# Side-chain substitutions in a minibinder against a rubredoxin-like protein

The target is a rubredoxin-like domain-containing protein from Planctomycetota, and the sequence used may represent a single domain.

Target sequence: MTSWKCSSCGYQYDAKEPDEKCPSCGKECEFVDVTNYVPKMDRTGRECKCEICGTEVRITQEGGGFLKCCDQLMVLK

Starting 90-residue minibinder: SRRRRRYVAELERMVRELMRMLKDRSMSESQKRRRVRQILRRLREIMREMGVSRELMNAHRALERMLRQGNNIEFIITNVIMLLQLVIHP

Here is the predicted structure of the unmutated complex.
Amino acid sequence: MTSWKCSSCGYQYDAKEPDEKCPSCGKECEFVDVTNYVPKMDRTGRECKCEICGTEVRITQEGGGFLKCCDQLMVLK
Amino acid sequence: SRRRRRYVAELERMVRELMRMLKDRSMSESQKRRRVRQILRRLREIMREMGVSRELMNAHRALERMLRQGNNIEFIITNVIMLLQLVIHP
């Protein structure tokens, strides 16, 4: 089972082979195999806080990593 | 709205549970996978009701796929926490 992403609108679905037209936007687009891809959840410009010590940071560039402080994940403000 | 506040409270409980699960050495990997699957299913329902962005729905689909494929459970849990936080704090 392969996951396909429409190159025009970003719609994703699972199928053995992609459709010729996107089920969402209806265009004849290229579908990209994204089976093992996790889209970046864009946090650029967001602030995070440690709920234990109160340390705050701002994410200036999304890299997809995880921020920890006081041995636990930081939370978004 | 009152419904949105109830959803947010439920999502915050999921965040706390998942953070505990990351450190819980008494849960087996299969127990963690089973609970994460339940959380992702409920999260999908809430996301649809709240009308979140396509980008967040795509991330949810990718995480469900990774769980089915047996990818590293700690990586999956950490990403589900990130997704939850973005739904809570759009």
């Amino acid at each position: 089972m392969t996951s396909w992403k429409c190159s025009s609108c970003g719609y994703q679905y699972d199928a053995k082979e992609p459709d010729e037209k996107c089920p969402s936007c209806g265009k004849e687009c290229e579908f990209v195999d994204v089976t093992n891809y996790v889209p970046k959840m864009d946090r650029t410009g967001r602030e995070c806080k440690c709920e234990i010590c109160g340390t705050e940071v701002r994410i200036t560039q999304e890299g997809g990593g995880f921020l920890k402080c006081c041995d636990q994940l930081m939370v978004l403000k | 709205s009152r419904r949105r506040r109830r959803y947010v409270a439920e999502l915050e409980r999921m965040v706390r549970e998942l953070m505990r699960m990351l450190k819980d050495r008494s849960m087996s990997e299969s127990q963690k996978r089973r609970r994460v699957r339940q959380i992702l299913r409920r999260l999908r329902e809430i996301m649809r009701e709240m009308g979140v962005s396509r980008e967040l729905m795509n991330a949810h689909r990718a995480l469900e796929r990774m769980l089915r494929q047996g990818n590293n459970i700690e990586f999956i849990i950490t990403n589900v926490i990130m997704l939850l936080q973005l739904v809570i704090h759009p």

The site consists mostly of loops. Binder helix 4 initially lies against a largely nonpolar patch that includes target V38, M41, F66, L73 and L76, while helix 3 reaches the polar target residues S3, Q12 and D14. All structures and binding outcomes here are computed rather than measured. Each round modifies the incumbent, the best design so far, and every substitution is in the binder.

## 1. L86N

L86, on helix 4, rests against target M41, R43 and L76. Owing to L86N, the complex is predicted to weaken, and the substitution is dropped. The variant cannot be placed reliably on the target. A short, polar amide probably substitutes poorly for leucine among these hydrocarbon surfaces.

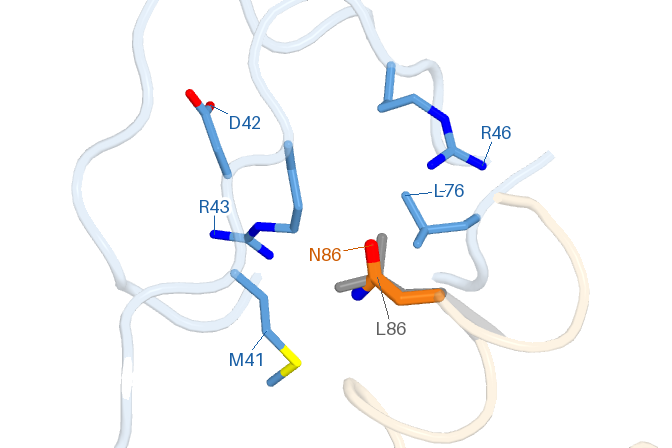
L86N near target M41, R43 and L76, with the old side chain gray, the new one orange and target residues blue. These views use one predicted model apiece and draw its polar contacts as dashes; the description keeps to bonds found in a majority of the models.

## 2. N58E

N58, on helix 3, contacts target Q12. According to the model, N58E likely has little effect on binding, so the incumbent stays. Glutamate only grazes target P39, and packing is lost between binder R61 and target Q12 and between binder R65 and target T35. These contacts appear to contribute little.

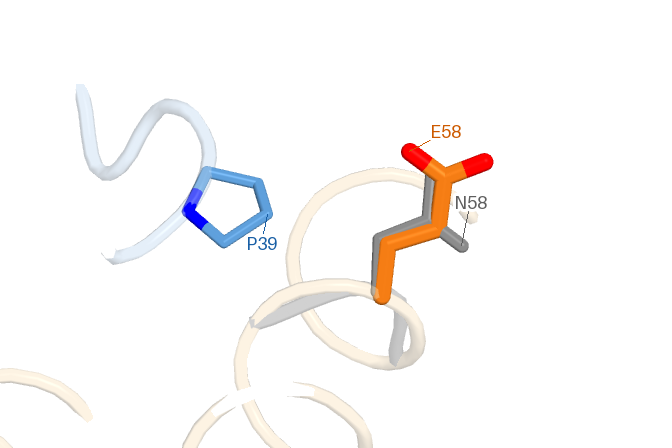
N58E near target P39, with the old binder superposed on the new pose.

## 3. F75M + I81D

On helix 4, F75 meets target V38 and F66, and I81 meets target L73. Predicted binding strength for F75M + I81D is lower than for the incumbent, and neither substitution is kept. No dependable pose emerges. Losing an aromatic ring or placing a charge beside a target leucine could each be responsible.

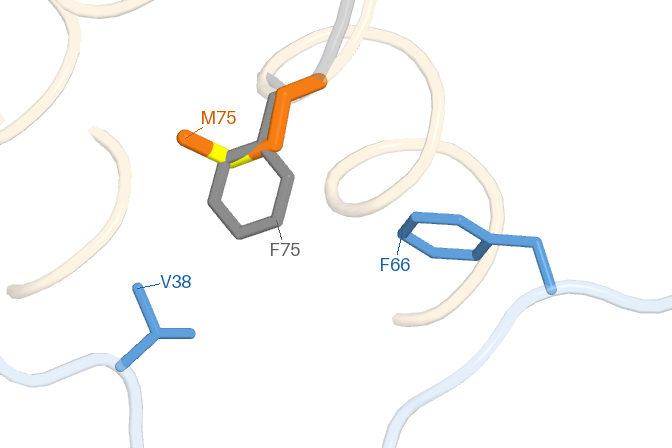
F75M from the double variant, overlaid on the earlier pose, with target V38 and F66.

## 4. F75M

F75, the partner of target V38 and F66, now changes alone. The F75M change is predicted to hurt binding and is discarded. The pose is again uncertain, suggesting that flexible methionine cannot replace the broad, rigid ring. F75M thus suffices for a loss, leaving the effect of I81D unresolved.

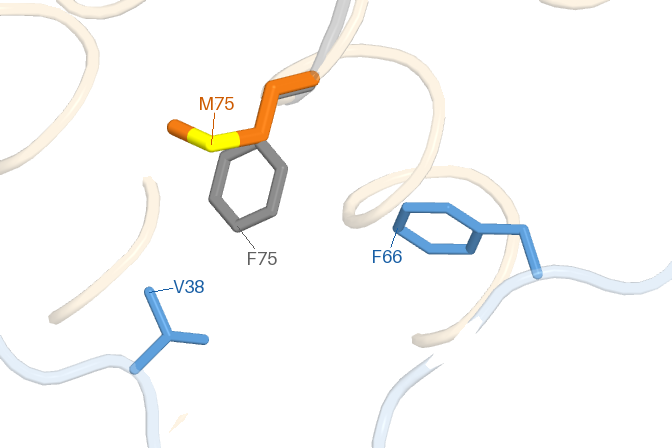
F75M alone, overlaid on the earlier pose, with target V38 and F66.

## 5. M82E

M82, on helix 4, sits among target M41, R43 and F66. With M82E, the modelled complex weakens, and the incumbent stands. The binder has no well-defined placement. Although glutamate could pair with target R43, stripping water from its charge beside methionine and phenylalanine probably costs too much.

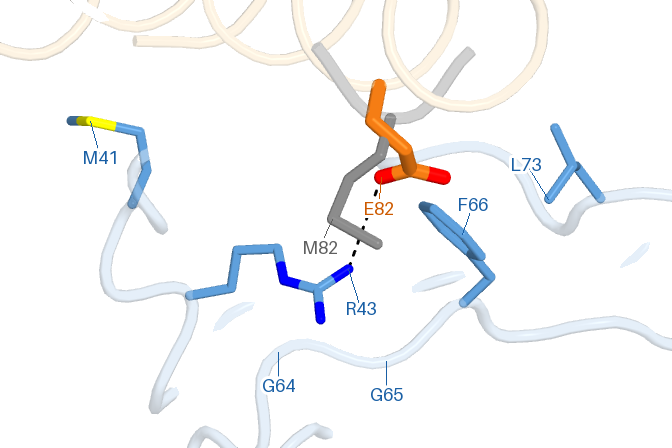
M82E with target M41, R43, F66 and L73.

## 6. E55Y + N79D

E55, on helix 3, brushes target K40, while N79, on helix 4, lies against target M41 and F66. The model indicates that E55Y + N79D likely diminishes binding, and the pair is set aside. No reliable arrangement is found. The short aspartate may hold its charge too near the nonpolar patch, but the tyrosine could also be at fault.

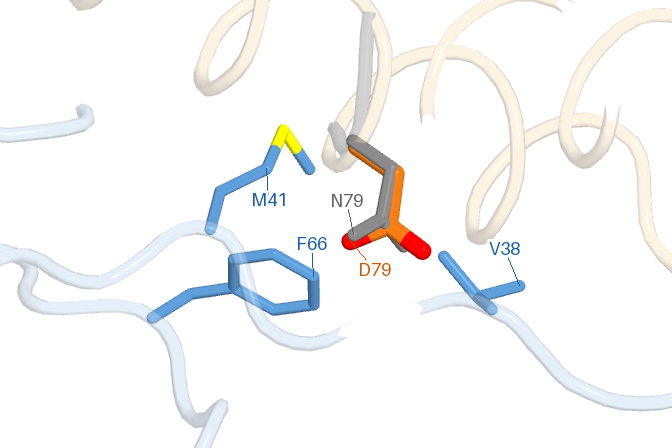
N79D, overlaid on the earlier pose, with target V38, M41 and F66.

## 7. R65N

R65, on helix 3, touches target S3 and T35 and hydrogen-bonds to S3 and the backbone of V34, T35 and Y37. Computed binding strength for R65N seems level with the incumbent, which is retained. Asparagine keeps only the bond to target S3. The others may be worth little because water competes for the same groups.

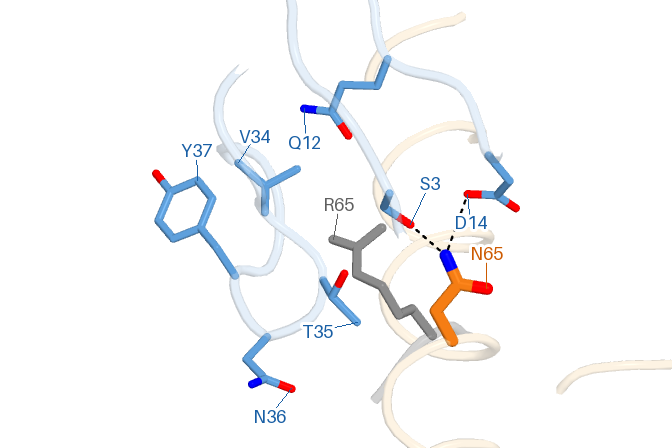
R65N with target S3, V34, T35 and Y37.

## 8. L83Y

L83, on helix 4, contacts target M41. The L83Y change is expected to hurt binding, so leucine stays. The variant's position on the target is unresolved. Tyrosine is plausibly too bulky, or its hydroxyl too polar, for this space.

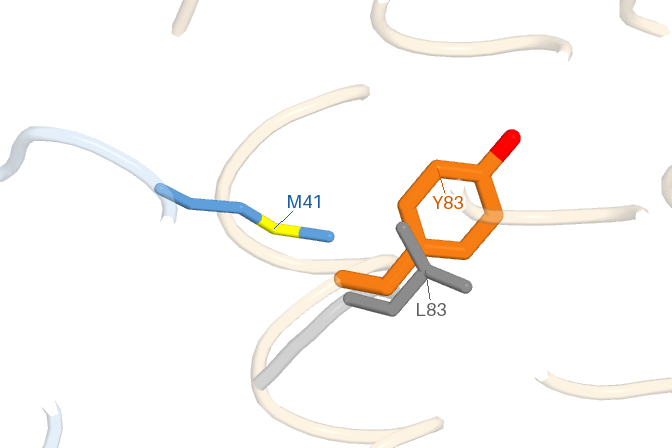
L83Y beside target M41.

## 9. N58Y + P90D

N58 touches target Q12, and the binder's terminal P90 just reaches target R46. With N58Y + P90D, the predicted complex stays about as stable as before, and neither is adopted. Both new residues keep the same partners, and binder H89 gains a hydrogen bond to the target L76 backbone. This may offset losses on helix 3, including the salt bridge from binder R68 to target D14.

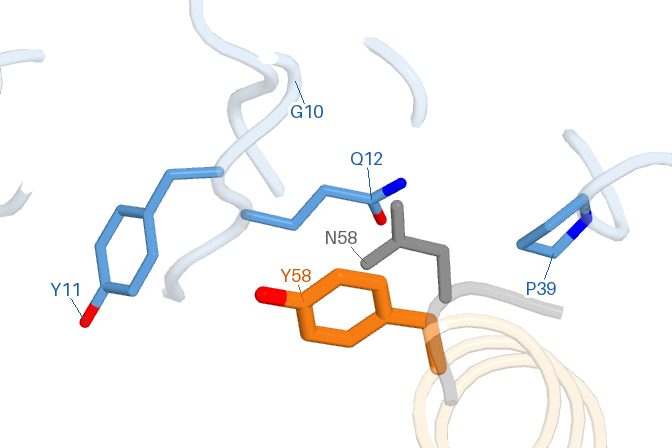
N58Y with target G10, Y11, Q12 and P39.

## 10. M66L

M66, on helix 3, leans on target V38. From what the model says, M66L likely leaves binding much the same, and it is not carried forward. Leucine only skims target T35 and V38, but binder L63 now contacts V38, perhaps compensating for the shorter side chain.

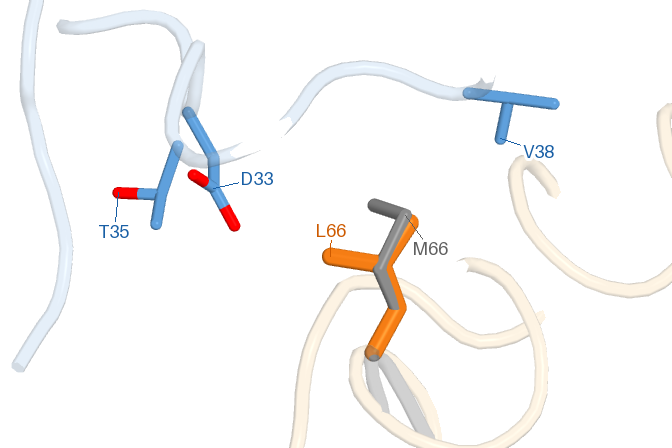
M66L near target D33, T35 and V38, with the old binder superposed on the new pose.

## 11. T78S + M82I

On helix 4, T78 contacts target F66 and L73, and M82 contacts target M41, R43 and F66. Predicted binding strength for T78S + M82I roughly matches the incumbent, still the starting design. Serine retains only target F66, and binder K23 loses its hydrogen bond to the target D71 backbone. Isoleucine preserves methionine's partners, presumably because it is similarly hydrophobic.

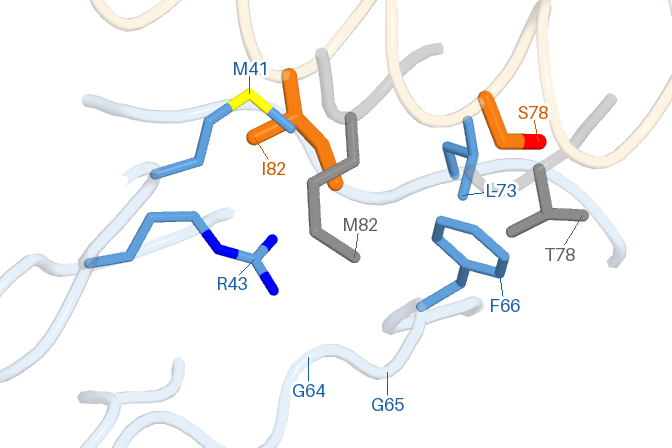
T78S + M82I with target M41, R43, F66 and L73.

## 12. N79E

N79 lies against target M41 and F66. Owing to N79E, the modelled complex strengthens, and this variant becomes the incumbent.

The pose shifts. E79 forms a salt bridge with target K5 and both touches and hydrogen-bonds to target Y37. Binder A62 and L63 also settle against Y37, and binder M66 reaches target V32, while binder R61 and R65 lose packing contacts. Glutamate's extra methylene may reach partners that aspartate cannot, although N79D appears only alongside E55Y.

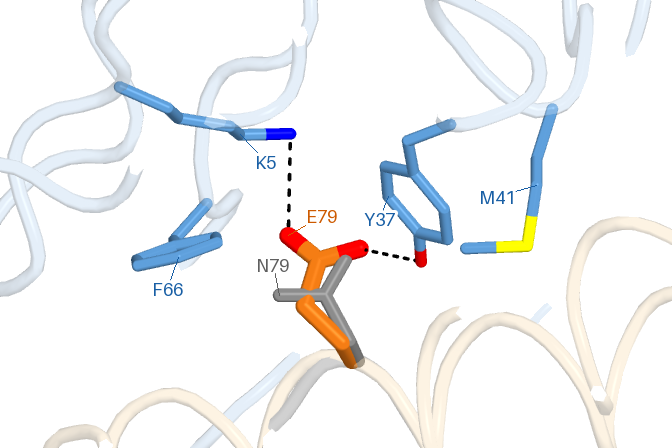
N79E with target K5, Y37, M41 and F66, the old binder superposed on the new pose.

## 13. E79Q

E79 engages target K5 and Y37. In the model, E79Q likely diminishes binding, so glutamate is kept. Glutamine gives up both partners and rests on target M41, and binder A62 and L63 lose their packing against target Y37. Because the two side chains are nearly the same size, the negative charge is probably what matters.

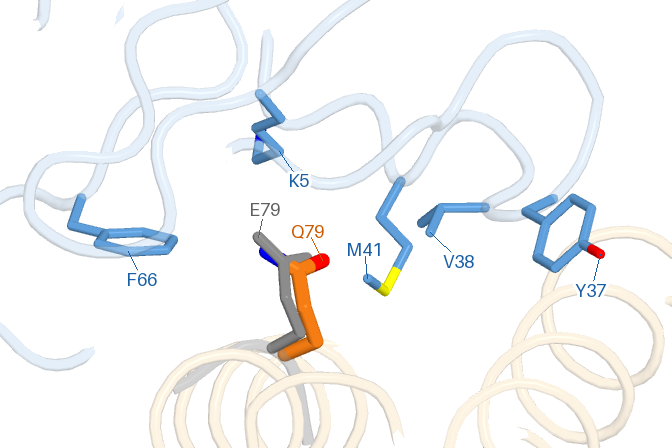
E79Q with target K5, Y37 and M41.

## 14. A59V

In the incumbent's pose, A59 on helix 3 makes only glancing contact with target Y37 and V38. Predicted binding strength for A59V is far higher than for the incumbent, and the substitution joins N79E.

Valine sits against target M41. Binder R65 gains a hydrogen bond to the target N36 backbone, and binder N72 now bonds to target E30 through its side chain instead of its backbone. The added methyl groups likely fill a nonpolar gap and help seat the binder.

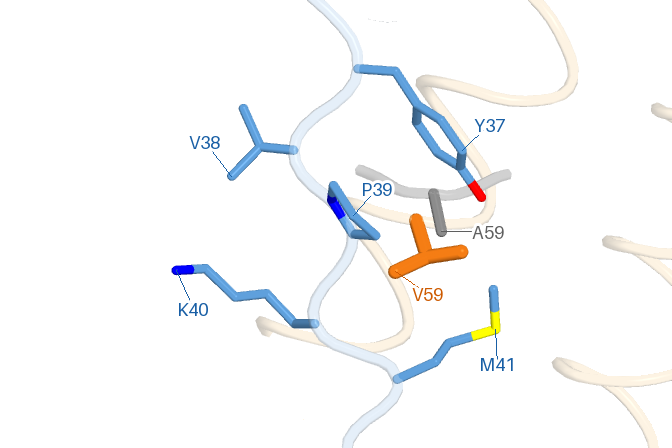
A59V with target Y37, V38, P39 and M41.

## 15. L63K

L63, on helix 3, presses against target Y37. The L63K change is predicted to hurt binding severely and is rejected. Lysine scarcely contacts target Y37 and M41. The new hydrogen bonds to target N36 and E30 disappear, as does the contact of binder M19 with target V75. A charge in this hydrophobic position probably unsettles the wider interface.

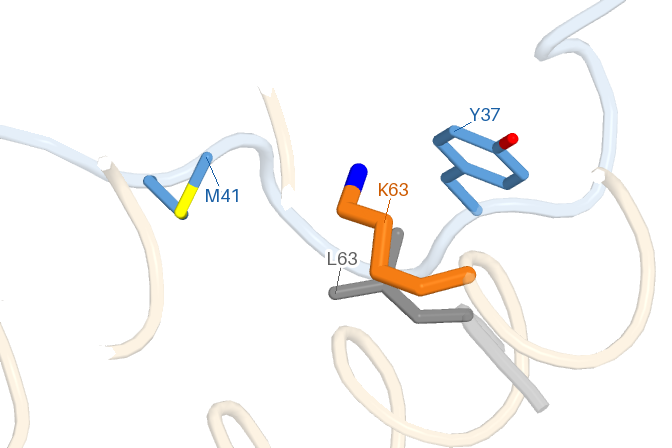
L63K with target Y37 and M41.

## 16. L67N + M82I

L67, on helix 3, has no persistent target partner, whereas M82 touches target M41, R43 and F66. The L67N + M82I change helps predicted binding, and both substitutions are kept.

N67 likewise makes no lasting contact, and I82 retains target M41 and F66. Binder L83 gains contact with target M41, while binder M19 loses target L73. Branched isoleucine may suit the shifted pose, but neither substitution is tested alone, and the contacts do not explain any role for N67.

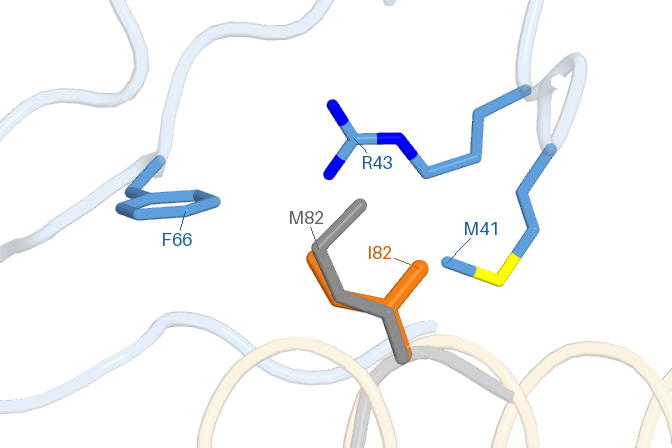
M82I with target M41, R43 and F66.

## The resulting design and the target's preferences

The best design is A59V + L67N + N79E + M82I. It has a confidently modelled interface and is predicted to bind far better than the starting design.

Final sequence: SRRRRRYVAELERMVRELMRMLKDRSMSESQKRRRVRQILRRLREIMREMGVSRELMNVHRALERMNRQGNNIEFIITEVIILLQLVIHP

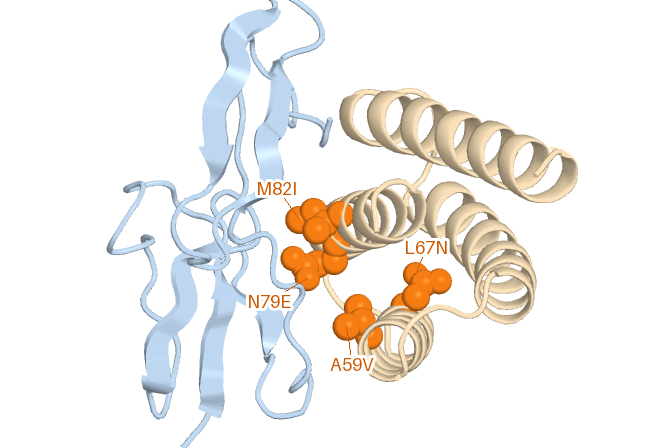
The whole final complex, with the target pale blue, the binder pale orange and side chains that differ from the start as orange spheres.

The predictions favor a hydrophobic helix 4 face over target M41, F66 and L76, with phenylalanine at binder position 75, isoleucine or methionine at 82, and leucine at 83 and 86. Within that face, they favor glutamate at 79, apparently for both its charge and its reach toward target K5 and Y37. On helix 3, they favor valine at 59 against target M41 and leucine at 63 against target Y37.

They disfavor lysine at binder position 63, glutamate at 82, asparagine at 86, tyrosine at 83, and loss of either the ring at 75 or the charge at 79. Positions 58, 65, 66, 78 and 90 tolerate the substitutions tried, though only the starting pose is tested for these. Overall, the modelled interface rewards closely fitting nonpolar side chains, with a charge among them only where it can reach a complementary partner.